User: What is the target, and where does the binder sit?

Model: It is a nuclease-related domain-containing protein from Psychrobacillus psychrotolerans, possibly a single domain of it. The binder, a nanobody, covers a site where a helix, a strand and loops present hydrophobic side chains among charged ones. All structures and outcomes here are computed predictions, untested by experiment.

User: The target sequence is: MDTLILTKKYIALLEIKNIRGKIAFQKNPDQLIREFDGEVTPFKCPEQQITRQTKKLQVLLKELKIDLPIKKLIVLAYSKTHVVLPPKYTTIVMGCDISIYMDDYNQLPDVLSTTKFNQLSRQLAAKSFEYIPPSIAQTYPVKLADVKTGLICPICKRKVSGQLKCPTCKVGKLLLQQQAVEDWFYLMKGSITNRECVYFLELKDKHAGNYLLNKLPLQPVNNHKLRHYVMSHDR

The starting nanobody, numbered sequentially rather than by an antibody scheme, is: EVQLVESGGGVVQPGGSLRLSCVASRIDISNNAMAWYRQTPGNQRDWLATIYGSGTLKYADSVKGRFTVSRDNAKNTVYLQMNSLRPEDTALYYCRDLNNDYWGQGTLVTVSS

A model of the two together, with the target as the first chain:
Amino acid sequence: MDTLILTKKYIALLEIKNIRGKIAFQKNPDQLIREFDGEVTPFKCPEQQITRQTKKLQVLLKELKIDLPIKKLIVLAYSKTHVVLPPKYTTIVMGCDISIYMDDYNQLPDVLSTTKFNQLSRQLAAKSFEYIPPSIAQTYPVKLADVKTGLICPICKRKVSGQLKCPTCKVGKLLLQQQAVEDWFYLMKGSITNRECVYFLELKDKHAGNYLLNKLPLQPVNNHKLRHYVMSHDR
Amino acid sequence: EVQLVESGGGVVQPGGSLRLSCVASRIDISNNAMAWYRQTPGNQRDWLATIYGSGTLKYADSVKGRFTVSRDNAKNTVYLQMNSLRPEDTALYYCRDLNNDYWGQGTLVTVSS
């Protein structure tokens, strides 16, 4: 499955593998070899897969006259996977470390205007590329300790946690809280639990979290794990 | 094996000029975004300039007007012309292929009296 992060500065193309054990990227033939519980299993080479996907994307960008660099990443979704032999030509990362590896790309200037960014996003969706919001953590484990918490005013960008509203821009507390929950969905993942909400928004306790989550336009969901909330309209 | 090899670093007096080269082998960089970075000891690498496949040029504010990036596709080479050099430009300079995330080994520039 092709996963892509689109920014005004670059595209990151991700080949995601949820695989346990010891893995090796072998050549001749190109295979991913996994050793787990004494069993050795070959898989299709992720480096070949992402290379083919990159070539398709390069053709599309050329047709659209869009000048964005494409960063290829092989992403391990399982944090305990042991890489014995890494791929030769492609960066391989743990899902929680994607933001660290993308930091130097974030130094790059914008290449796309907002208008062109929106147009490309629509064209990628129309061409059946799977588009993921700018959040690089939506499908991977991300360490909460690596994420800045609190309420950030969307106008002045100052942290305003513990205040009724932004003192400069007068943005109200509920709007600040709604923006922070939206930031969670873009930054972390497409669902949020009460515990995550309390931590990320720096709320006082689980009762404050529950009150807020039930007040926002979110859909509560129960599954095999914990009760969580998702946005109430699909995109 | 794919390689990016920088050259042209050296010692120069303040106000002087140097031209760095980055030659790519076993990869065609003519349509790739190619960038220059520099690193001083104890610091992360700083982006300086990018030349995109279309020929579009982007520069960091710290070097705008003094540094010029260019490309010669026939030689599969990217250049960084550095003018009006200052002691704070002393660093290890890297070439990078942004499309494939390849780095060169770096070339040292020292600006001192």

The first round makes Y52K, K58S, R96Y and L98H in the binder. Tyr52 touches target Asp67 and Val111, and Lys58 target Pro109. Arg96 pairs with target Asp104, touches Tyr105 and lies near Lys71. Leu98 rests on target Pro69, Tyr105 and Leu108. Would I regret ordering this?

Model: Probably; predicted binding gets far worse. No reliable pose emerges, so contacts cannot assign blame. The start remains the working design.

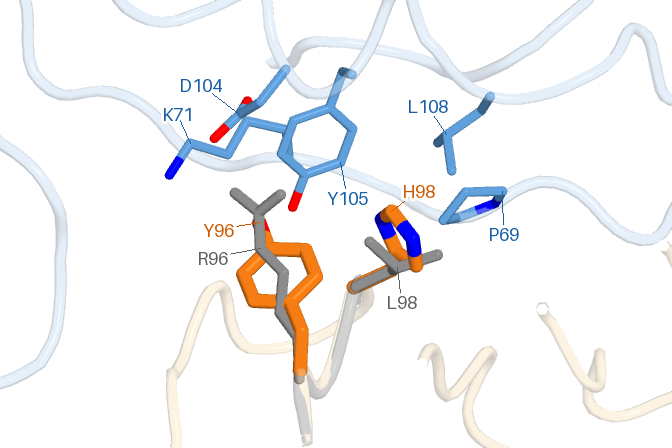
L98H and R96Y laid onto the earlier pose, with old side chains gray, new ones orange, and target residues, including Pro69, Asp104 and Tyr105, blue. Dashes in these pictures mark polar contacts in a single prediction; the description keeps to bonds found in a majority of the models.

User: Besides its packing, binder Leu98 hydrogen-bonds through its backbone to target Tyr105. Is L98G alone favourable?

Model: No, it is predicted to be highly unfavourable. The nanobody cannot be placed with confidence. Glycine probably empties a hydrophobic contact and loosens CDR3.

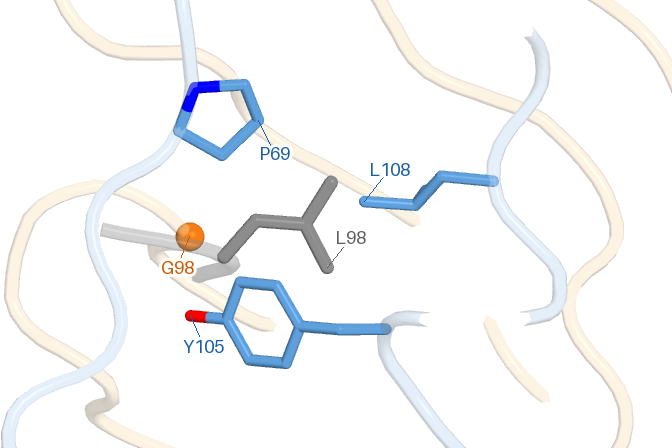
L98G beside target Pro69, Tyr105 and Leu108.

User: Are Y52F, G53L, L98K and N99S an upgrade? Binder Tyr52 and Gly53 contact target Asp67, while Leu98 and Asn99 share target Pro69.

Model: No, a steep predicted downgrade. The pose is uncertain. Lysine's charge may suit the hydrophobic patch poorly, but it is not isolated here.

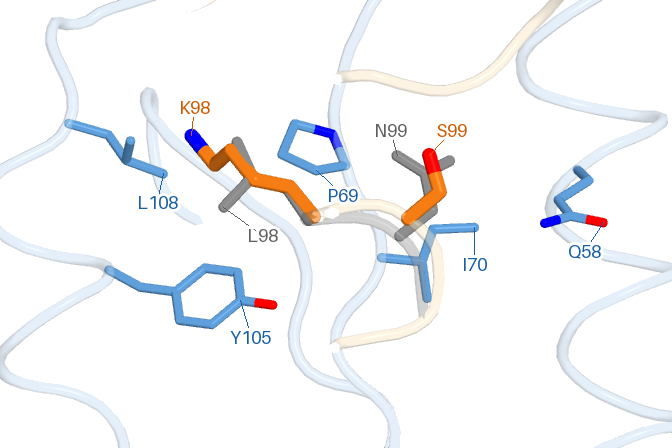
L98K and N99S laid onto the earlier pose, near target Pro69, Ile70 and Tyr105.

User: Would I regret A33G, T50I, L98F and D101G? Binder Ala33 and Leu98 touch target Pro69, Thr50 grazes target Leu108, and Asp101 forms a salt bridge with target Lys71.

Model: Probably; modelled binding falls sharply. With no dependable pose, altered packing cannot be separated from the missing charge.

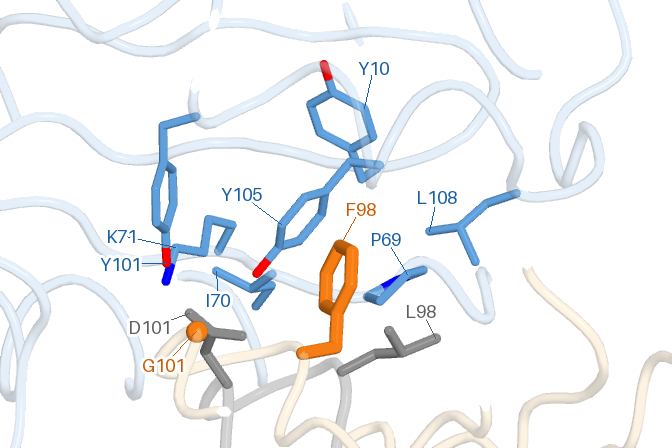
L98F and D101G near target Pro69, Lys71 and Tyr105.

User: Is Y52R favourable? It replaces the CDR2 ring lying against target Asp67 and Val111.

Model: No, strongly unfavourable in the prediction. No convincing pose results. Arginine could in principle pair with that aspartate, so the ring's packing may matter more than complementary charge.

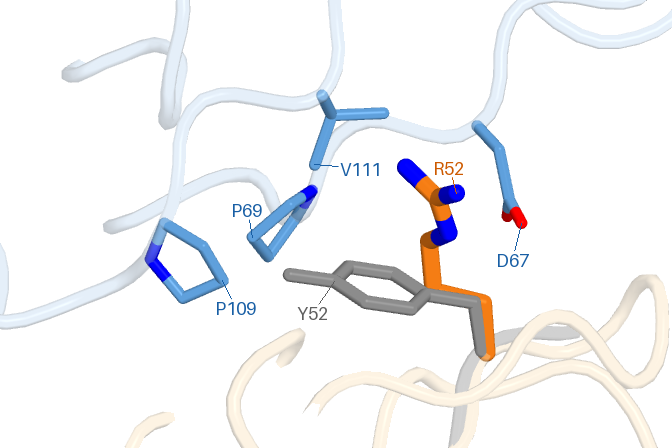
Y52R laid onto the earlier pose, near target Asp67, Pro69 and Val111.

User: Is L98F alone an upgrade on the leucine's fit against target Pro69, Tyr105 and Leu108?

Model: No, a large computed downgrade. Placement is again unreliable. Phenylalanine is hydrophobic too, which suggests that leucine's size and branched shape matter.

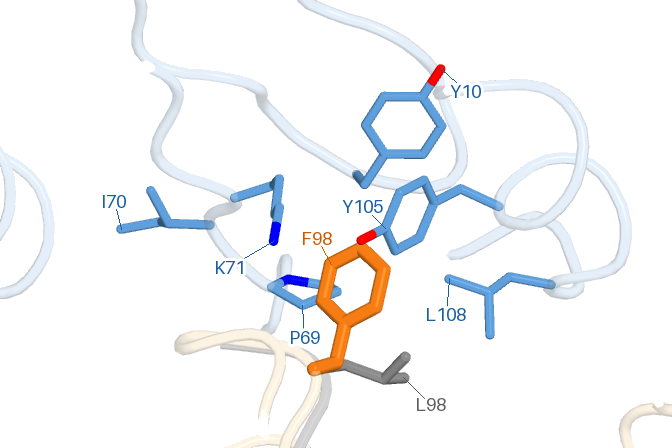
L98F among target Pro69, Tyr105 and Leu108.

User: Would I regret R96D? This CDR3 arginine bridges to target Asp104 and touches Tyr105, close to the target's positive Lys71.

Model: No, it improves predicted binding and joins the working design. Asp96 only brushes target Tyr105, but binder framework residues engage target Asp104: Tyr37 packs against it and bonds to its backbone, and Arg45 forms a salt bridge. Those gains, and relief of repulsion from Lys71, plausibly outweigh losing binder Leu98's backbone bond to Tyr105 and binder Asp101's packing against Lys71.

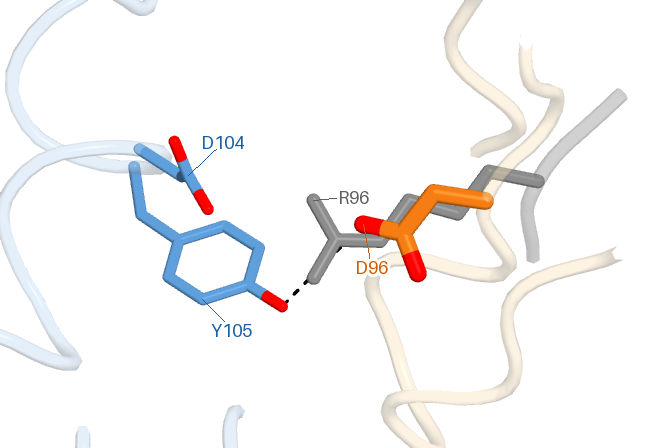
R96D beside target Asp104 and Tyr105.

User: On that design, are Y52F, K58L, L98V and Y102N favourable? Binder Tyr52 and Leu98 both touch target Pro69, Lys58 meets target Pro109, and Tyr102 skims target Tyr89.

Model: No, they are predicted to be very unfavourable. There is no trustworthy pose. Valine may be too short at 98, though the other replacements could contribute.

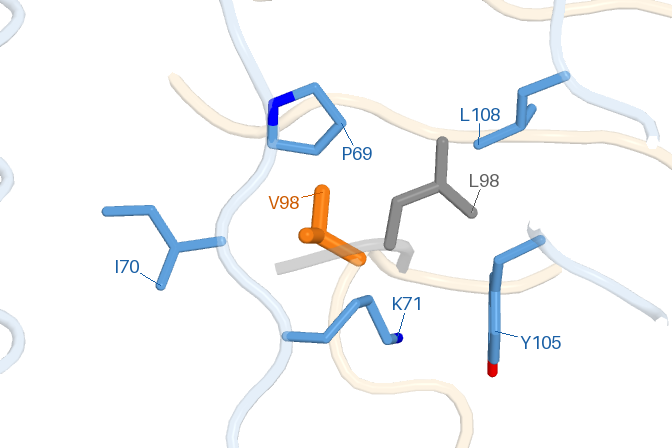
L98V laid onto the earlier pose, near target Pro69, Tyr105 and Leu108.

User: Are L98Y, N99S, D101T and Y102K an upgrade? In CDR3, Leu98's backbone and Asp101 engage target Lys71, Asp101 also bonds to target Thr91, Tyr101 and Tyr105, and the binder's Asn99 and Tyr102 make glancing contacts.

Model: No, a major predicted downgrade. The pose is unresolved; extra bulk at 98 and disrupted polar bonds are both possible causes.

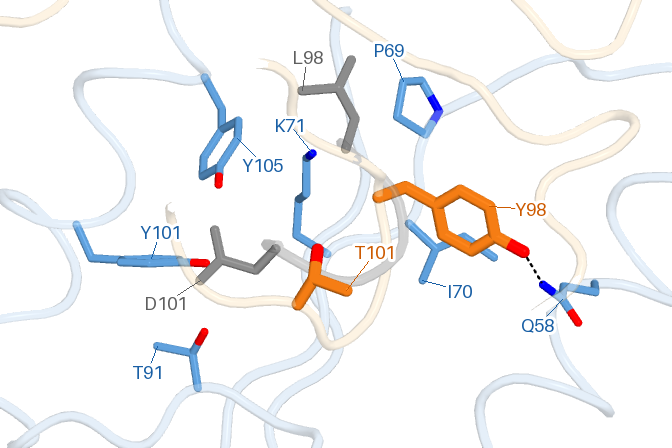
L98Y and D101T near target Lys71, Thr91 and Tyr105.

User: Would I regret G53L, S54H, L98D and D101E? Binder Gly53 and Ser54 contact target Asp67, Leu98 covers the hydrophobic patch, and Asp101 pairs with target Lys71.

Model: Probably; expected binding is much worse. No clear pose explains it, although burying aspartate in place of leucine would likely be costly.

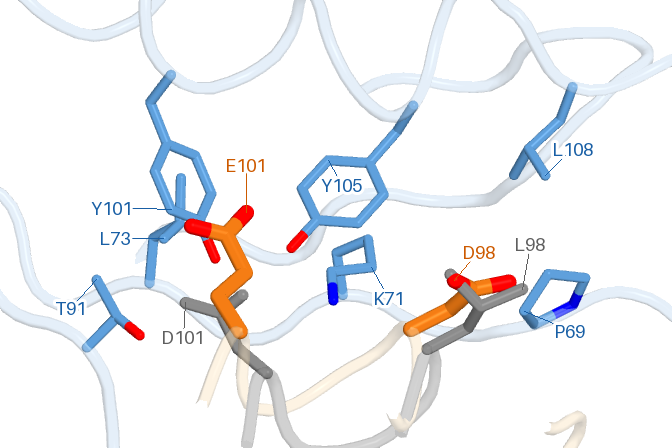
L98D and D101E laid onto the earlier pose, near target Pro69, Lys71 and Tyr105.

User: Ala33 in CDR1 now only just reaches target Pro69. Is A33P favourable?

Model: It is predicted to be neutral, so the working design keeps alanine. Proline sits more fully against Pro69, but hydrogen bonds elsewhere are both gained and lost, perhaps cancelling out.

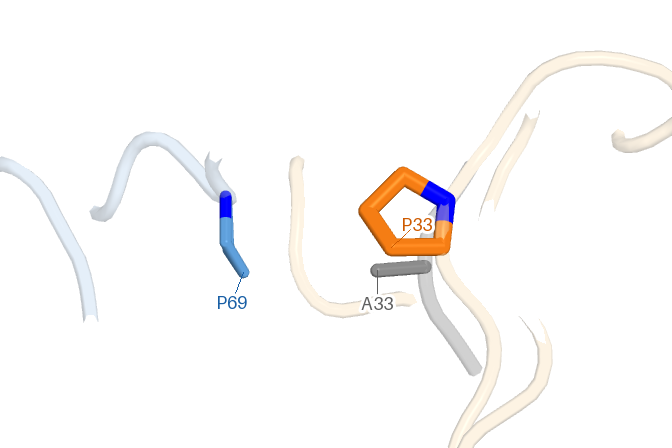
A33P beside target Pro69.

User: Is Y52F alone an upgrade? The tyrosine lies against target Asp67, Pro69 and Val111.

Model: No, it is a predicted downgrade and is not kept. Phenylalanine touches the same residues, so the contacts do not explain the cost of removing the hydroxyl.

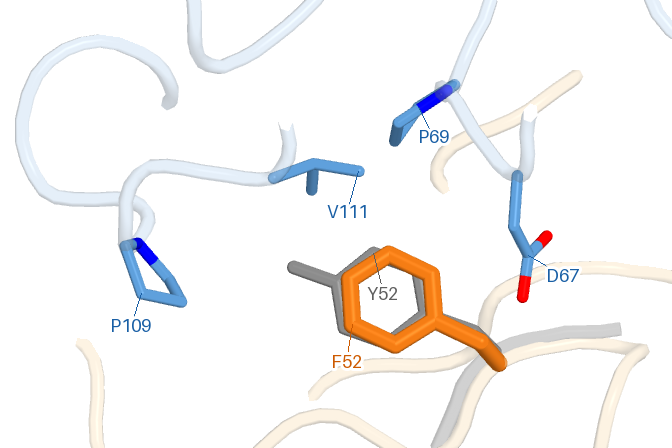
Y52F near target Asp67, Pro69 and Val111.

User: Would I regret A33P, Y52F, K58F and D96H together? Binder Ala33 and Tyr52 contact target Pro69, Lys58 rests on target Pro109, and Asp96 grazes target Tyr105.

Model: No, predicted binding improves greatly, and this becomes the working design. Pro33 packs against target Pro69, Phe52 adds target Leu68, Phe58 spans target Pro109 and Val111, and His96 hydrogen-bonds to target Tyr105. Other bonds shift, with binder Thr56 now reaching target Asp67.

A broader hydrophobic face may explain the gain. Since A33P alone is neutral and Y52F alone worse, the benefit could come from K58F, D96H or the combination; no single replacement earns the credit.

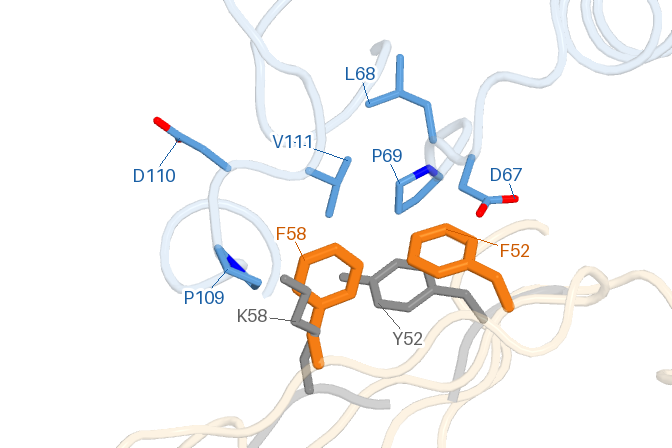
Y52F and K58F near target Leu68, Pro69, Pro109 and Val111.

User: Is P33L favourable, replacing the proline that meets target Pro69?

Model: No, it is computed to be unfavourable, so proline stays. Leucine reaches target Asp67, Leu68 and Pro69, but binder Phe52 loses the latter two, and binder Ser54 loses its bond to Asp67. Despite gains elsewhere, the larger side chain seems to crowd its neighbours.

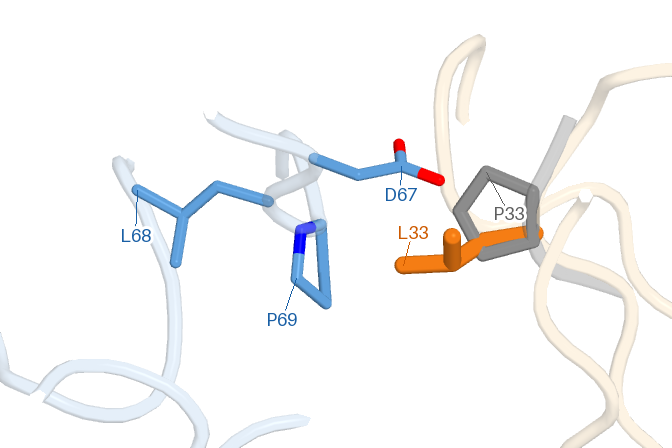
P33L near target Asp67, Leu68 and Pro69, with the old binder laid onto the new pose.

User: Binder Phe52 covers target Asp67, Leu68, Pro69 and Val111. Is F52E an upgrade?

Model: No, a severe predicted downgrade. Glutamate retains only Asp67, bringing like charges together. Repulsion and lost packing probably both contribute.

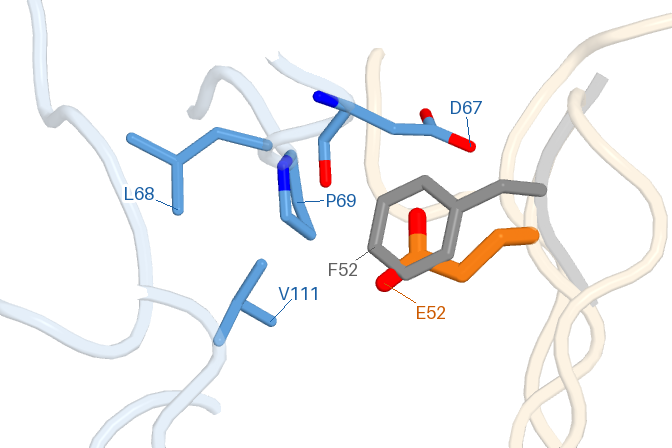
F52E beside target Asp67, Leu68, Pro69 and Val111.

User: Would I regret D101S? Binder Asp101 forms a salt bridge with target Lys71 and hydrogen bonds with target Thr91 and Tyr101.

Model: Not really; predicted binding is about unchanged, and aspartate stays. Serine bonds to the backbone and side chain of target Thr91, which may offset the lost bridge.

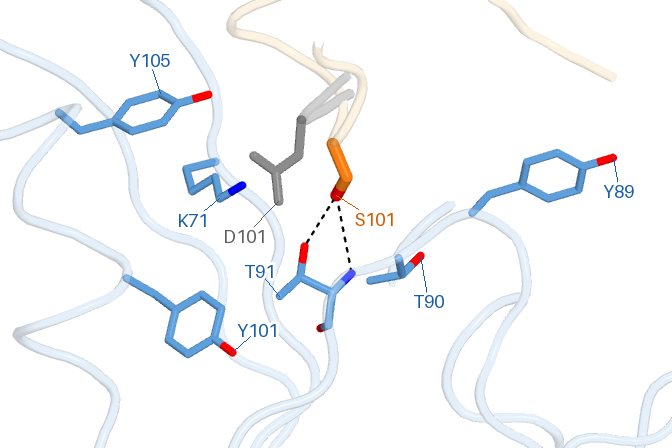
D101S near target Lys71, Thr91 and Tyr101.

User: Which design is best overall?

Model: The one carrying A33P, Y52F, K58F and R96H, predicted to bind far better than the start, with a confidently modelled interface: EVQLVESGGGVVQPGGSLRLSCVASRIDISNNPMAWYRQTPGNQRDWLATIFGSGTLFYADSVKGRFTVSRDNAKNTVYLQMNSLRPEDTALYYCHDLNNDYWGQGTLVTVSS

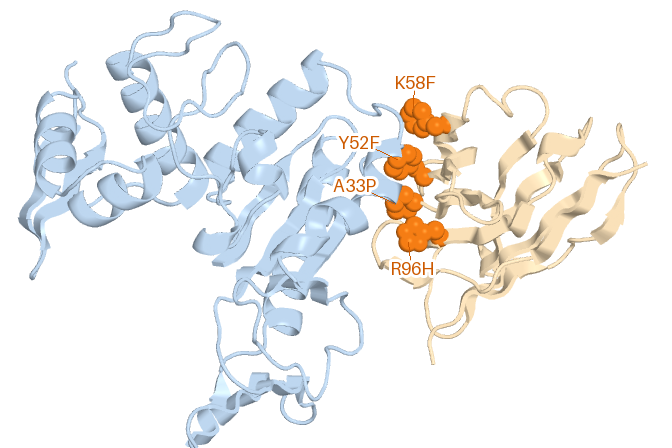
The whole complex, with the target pale blue, the binder pale orange and side chains differing from the start as orange spheres.

User: What does this target want from a binder?

Model: The predictions favour closely fitted hydrophobic packing. Keep binder Leu98 against target Pro69, Tyr105 and Leu108: glycine and phenylalanine each fare far worse, as does every combination replacing it. Keep an aromatic ring at binder position 52, avoiding charges of either sign. Tyrosine beats phenylalanine in isolation, but the best design combines Phe52 with Pro33, Phe58 and His96.

At binder position 33, the predictions prefer something compact to leucine. At 96, aspartate beats arginine, with framework Tyr37 and Arg45 taking over target Asp104, and histidine preserves that arrangement. Position 101 accepts aspartate or serine, both small polar partners for target Thr91, so its salt bridge appears dispensable.